# Nanobody substitutions against a RelE/ParE family toxin

The target is a type II toxin-antitoxin system RelE/ParE family toxin from Alphaproteobacteria.

Target sequence: MTKRYRTTREAENDIIRLYLEGYERFGPNQADVYAAGLIAAIEMLAEHPTMVRERRELKPPVRIHRYGSHVIVYMIEDQGIAILRVRYGRENWSGDPLGRRNT

Starting nanobody, numbered sequentially: QVQLVESGGGLVQAGGSLRLSCAASGFTSRIFIMHWYRQAPGKEREWVAAIFVIFDRTHYADSVKGRFTISRDNAKNTVYLQMNSLKPEDTAVYYCNVVAASGRGEAYEYWGQGTQVTVSA

Co-folded model of the target and the binder:
Amino acid sequence: MTKRYRTTREAENDIIRLYLEGYERFGPNQADVYAAGLIAAIEMLAEHPTMVRERRELKPPVRIHRYGSHVIVYMIEDQGIAILRVRYGRENWSGDPLGRRNT
Amino acid sequence: QVQLVESGGGLVQAGGSLRLSCAASGFTSRIFIMHWYRQAPGKEREWVAAIFVIFDRTHYADSVKGRFTISRDNAKNTVYLQMNSLKPEDTAVYYCNVVAASGRGEAYEYWGQGTQVTVSA
């Protein structure tokens, strides 16, 4: 259909956490707008998967797209993209893009 | 025209159960979160439960965890709140709230009219 992306459970947890944190800090209106924009950004990446280069220097190699205060970590699959994580942009995500040391 | 219609409220004795429904119609944007809120007389509106429609994931306020269950019927565009083990302090007007997103990242918020839940001792 028109949707060609999937989210890992980790990515879903990341998005839910950022929404709830935003809700608590800034209220529901700001959290809603930010989350809506994040989903729109994910859909745009799904439509244009290769617009963001693969970062082969990262372990594992992934694609990184900045949205607001966060980065979207994704990879291309046969039938679309996989959203692997949504990381806070000021974290040291370049050394551990999937956050495996914190799991 | 976008509409949210709550139903299922009423008077119930403490310990009883009610199931609220929120029927959504007229949406052209993608619904990404649906909420239930409640407001007791003289109090601020408080959040009760949410379902992240895009992930089919649920969250609850601490005061209702284990007693209330939010669910969705994908075929009917309807969200339910199953309320069990009701207490007098659950007495409130319950509101359905939907947040939809455009493909441009704009958020649209919609509220239902509310349905009264009254729990007698």

All structures and binding effects described here are computed, and none is measured.

## CDR3 and the target's helical face

A101L, in CDR3, is predicted to be helpful. Alanine contacts target A36, while leucine also reaches target I39, plausibly covering more nonpolar helix surface. Although binder H35 loses its hydrogen bond to target Y19, this variant becomes the template, the design on which further substitutions are made.

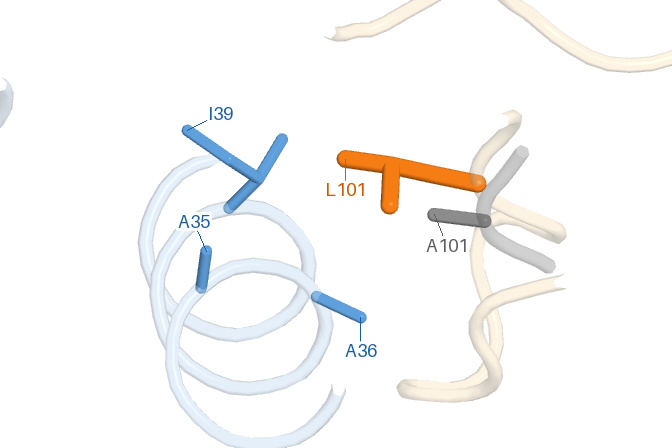
A101L beside target A35, A36 and I39, with the old side chain gray, the new one orange and target residues blue. The close-ups each come from a single predicted structure, whose polar contacts are dashed; the discussion ignores those that don't recur across predictions.

With A107G and E109V, both in CDR3, computed binding goes down sharply. Valine removes a negative charge near target D32 but only grazes it, and glycine gives up alanine's packing on the same residue. Binder Y37 also loses its hydrogen bond to target Y23. The lost contacts may outweigh the relief of repulsion, and the template stays.

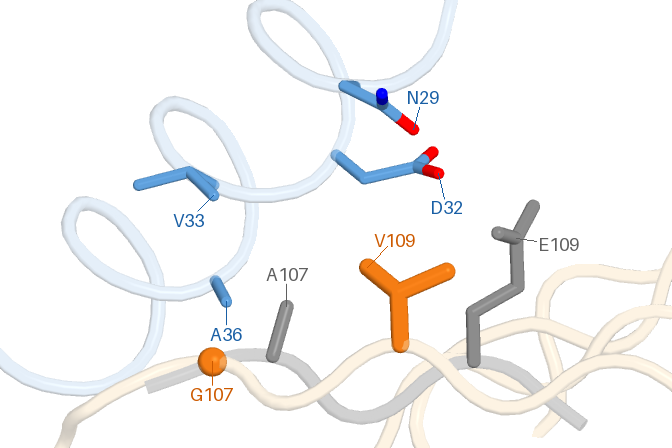
A107G and E109V with target N29, D32, V33 and A36.

## CDR1 and CDR2 around target I39

F32V in CDR1 with I54M in CDR2 is far inferior by the score. Position 32 trades target Y19 and A35 for I39, while methionine keeps target I39 and adds Y5. Binder I33, Y37 and F52 lose contacts with target Y19, Y23 and L20, respectively, which may explain the decline. The pair is set aside.

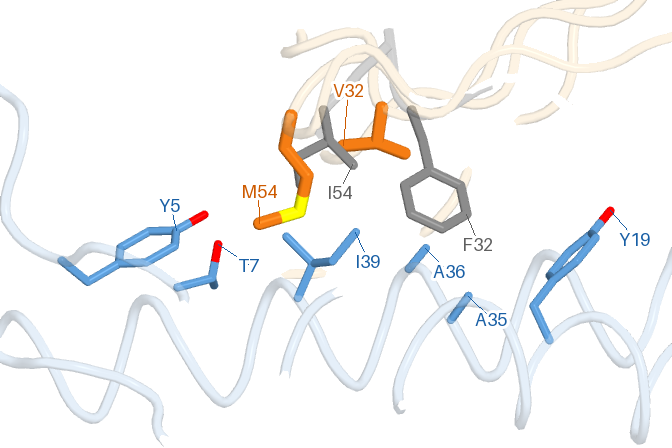
I54M and F32V with target Y5, T7, Y19, A35, A36 and I39.

Combining F32V, I54M and E109V makes predicted binding stronger, and this becomes the template. The pose shifts: binder V32 and I33 meet target I39, while M54 lies against target Y5, I39 and I42 and forms a backbone hydrogen bond with K3. Binder V109 now rests on target D32.

Only E109V separates this variant from the previous one, so removing the repulsion with target D32 may permit the new fit. Since E109V also appears in the unfavorable pairing with A107G, its benefit seems to depend on context.

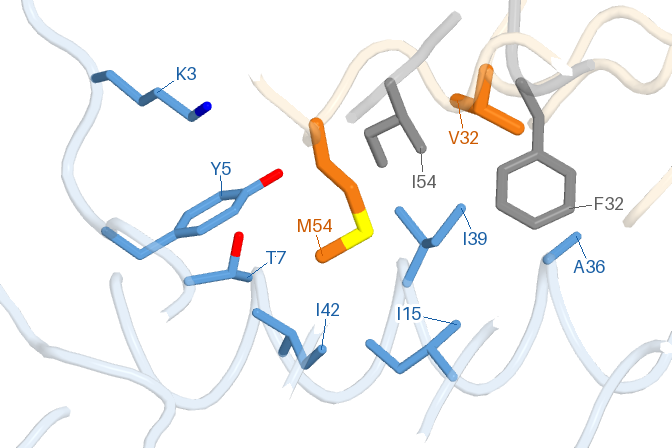
I54M and F32V with target K3, Y5, T7, I15, A36, I39 and I42.

## Charged and aromatic contacts

R30Y, R57P and L101G, one in each CDR, are together predicted to be very harmful and are dropped. In the template, binder R30 and R57 form salt bridges with target E43 and E12, and L101 covers target A36 and A40. The variant has no reliable pose. Removing both charges and the leucine side chain could account for this, but their shares are unknown.

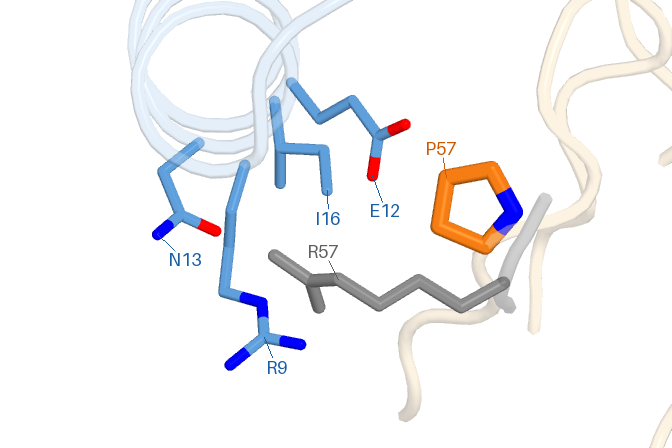
R57P with target R9, E12, N13 and I16.

Predicted binding is much weaker with F52H and D56E in CDR2, so the template is kept. Binder F52 lies on target I15 and I16, while D56 only brushes target E12. The variant cannot be placed with confidence. Polar histidine may suit the isoleucines poorly, and the longer glutamate may bring like charges closer.

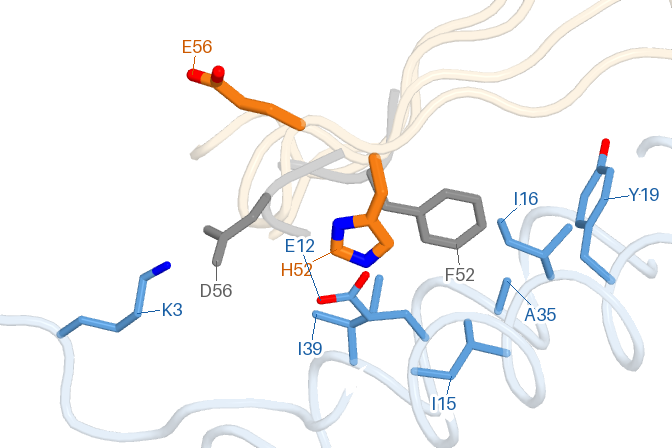
F52H and D56E with target K3, E12, I15, I16, Y19, A35 and I39.

## Side chains along target D32 to A40

I33M in CDR1 with V109R is inferior by the score and is not retained. Arginine gains a salt bridge with target D32 and a hydrogen bond to N29. Methionine, however, leaves target I39 for Y19 and D32, and binder F52 and M54 lose target I15 and I42, respectively. The new polar contacts apparently do not repay the disturbed packing.

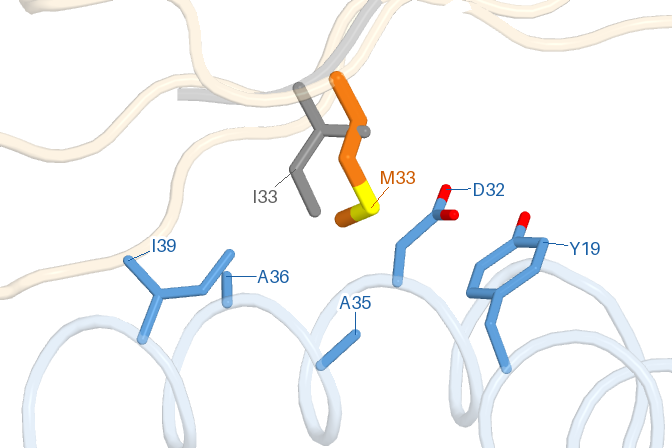
I33M with target Y19, D32, A35, A36 and I39.

For H59F in CDR2 with L101N, computed binding falls steeply, leaving the template in place. Phenylalanine keeps target I16 and adds L20. Asparagine exchanges leucine's packing on target A36 and A40 for a hydrogen bond to the A36 backbone, and binder V32 and I33 both leave target I39. A polar group on this nonpolar patch is a plausible cause, though it is not tested alone.

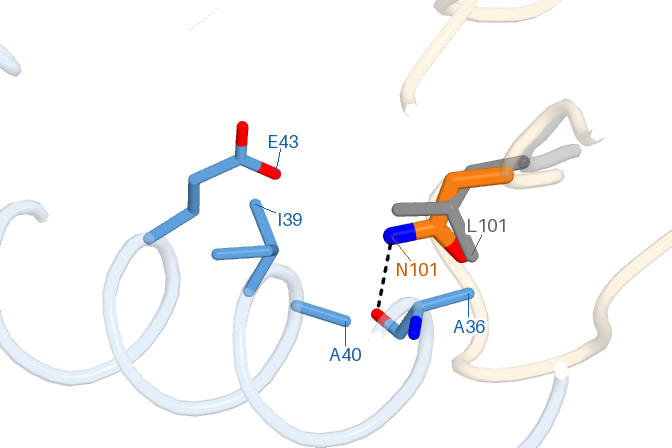
L101N with target A36, I39, A40 and E43.

## The target's E12 to Y19 surface and the CDR3 edge

H35S in CDR1 with F55Y in CDR2 is predicted to be helpful, and both enter the template. Serine gives up histidine's hydrogen bonds to target Y19 and D32, staying only marginally in touch with Y19. Tyrosine keeps an aromatic ring on target E12 and I15 but no longer contacts I16. These contacts do not explain the gain, and neither substitution can be credited alone.

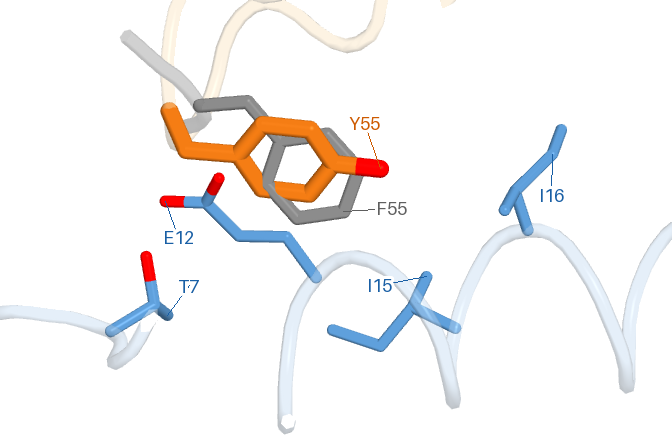
F55Y with target T7, E12, I15 and I16.

A107G alone is predicted to be harmless, with essentially no change, and the template keeps alanine. The methyl group's contact with target V33 gives way to a glancing approach to A36. That contact appears to matter little in this pose.

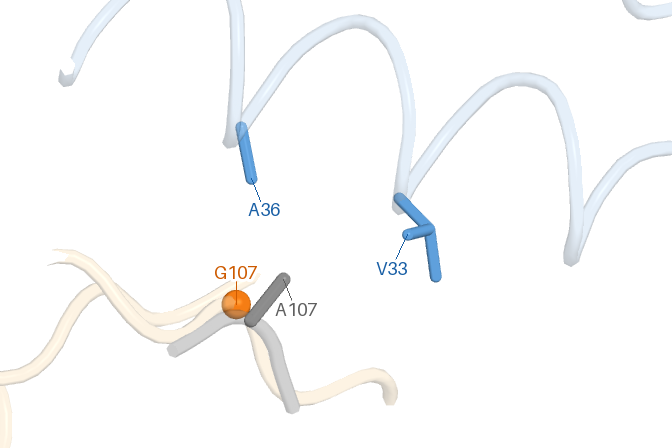
A107G with target V33 and A36.

The CDR2 pair Y55R and R57K makes predicted binding much weaker and is discarded. Arginine at 55 loses the ring's packing and merely skims target R6, T7 and E12. Lysine preserves the salt bridge with target E12 but not the hydrogen bond to N13. Binder M54 also loses target I39 and I42.

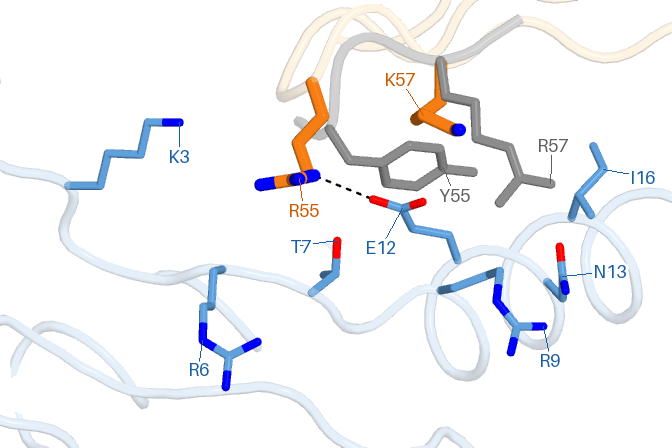
Y55R and R57K with target K3, R6, T7, R9, E12, N13 and I16.

With Y55R alone, computed binding again goes down sharply, and tyrosine stays. Arginine leaves target E12 and I15 and scarcely reaches R6, while binder M54 again loses target I39 and I42. This substitution is therefore enough for a large decline. An aromatic ring here probably helps seat the neighboring methionine.

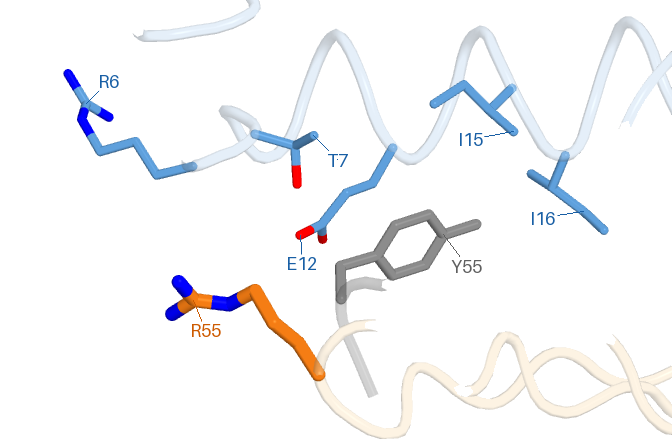
Y55R with target R6, T7, E12, I15 and I16.

R30K with F52L is far inferior by the score and is not adopted. The template has binder R30 paired with target E43 and F52 spanning target I15, I16 and Y19, whereas the variant yields no dependable pose. Both substitutions preserve general chemical character, which suggests that side-chain shape matters at one or both positions.

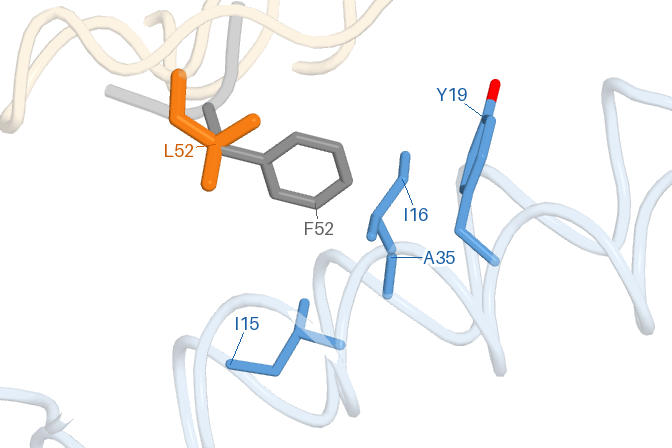
F52L, with the variant laid onto the template's pose, beside target I15, I16, Y19 and A35.

## CDR3 near target D32

M54V with the CDR3 substitutions N97K and V99R is predicted to be strongly harmful, so the template stands. Binder M54 spans target Y5, I15, I39 and I42, N97 hydrogen-bonds to target D32, and V99 rests against that aspartate. The variant's placement is uncertain. Valine may be too short at 54, or the long basic side chains may crowd target D32 despite their complementary charge.

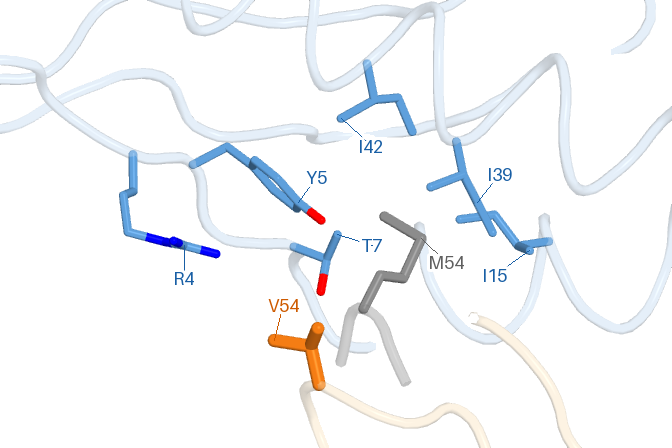
M54V, with the variant laid onto the template's pose, beside target R4, Y5, T7, I15, I39 and I42.

Predicted binding is far weaker with V32L, N97H and V99N, which are also left out. Histidine keeps the hydrogen bond to target D32, asparagine adds one to its backbone, and leucine touches target A36 as well as I39. Yet binder I33, M54 and L101 lose target I39, I42 and A36, respectively. Local gains seem to come at the expense of the surrounding fit.

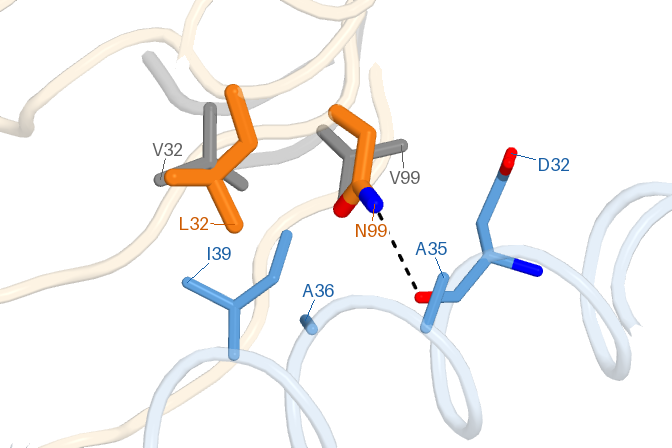
V99N and V32L with target D32, A35, A36 and I39.

N97E, V99Q and L101I send computed binding down steeply and are not carried forward. No trustworthy pose emerges. Glutamate puts a negative charge where asparagine hydrogen-bonds to target D32, making repulsion a likely contributor. Glutamine enlarges another contact with that aspartate, and isoleucine may not reproduce leucine's fit on target A36, I39 and A40.

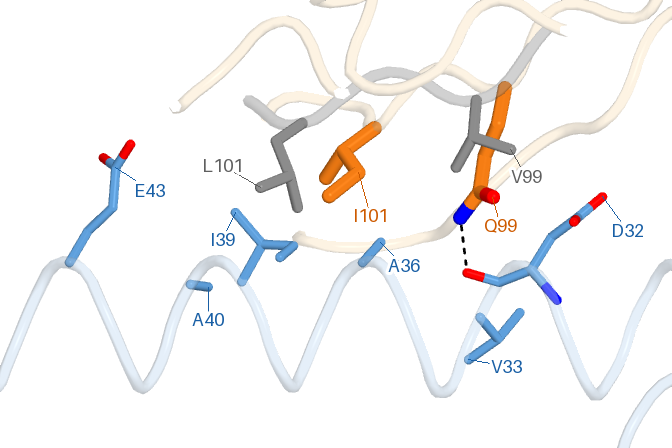
L101I and V99Q with target D32, V33, A36, I39, A40 and E43.

## The final interface

The best design carries F32V, H35S, I54M, F55Y, A101L and E109V. Its predicted binding is much stronger than that of the starting nanobody, and its interface is modelled with confidence.

Final sequence: QVQLVESGGGLVQAGGSLRLSCAASGFTSRIVIMSWYRQAPGKEREWVAAIFVMYDRTHYADSVKGRFTISRDNAKNTVYLQMNSLKPEDTAVYYCNVVALSGRGEAYVYWGQGTQVTVSA

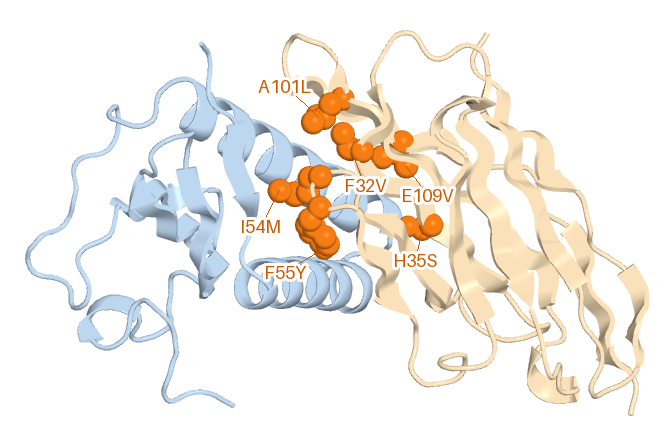
The final complex, with the target pale blue, the binder pale orange and side chains that differ from the start as orange spheres.

The predictions favor nonpolar coverage of the target's helices. Binder L101, whose benefit is seen in isolation, covers target A36, I39 and A40. Binder V32 and I33 also meet I39, and the long M54 reaches target Y5, I15, I39 and I42. Aromatic rings at binder 52 and 55 cover the surface around target I15, while framework Y37 and W47 contact target Y23.

Among polar contacts, the favored design retains arginines at binder 30 and 57 for target E43 and E12, although neither is tested alone. Around target D32 it uses compact, neutral side chains: N97 for a hydrogen bond, and V99 and V109 for packing. The predictions argue against arginine at binder 55 and, less directly, against acidic groups near target D32, a polar or absent side chain at binder 101, and added hydrogen bonds or salt bridges that cost nonpolar packing.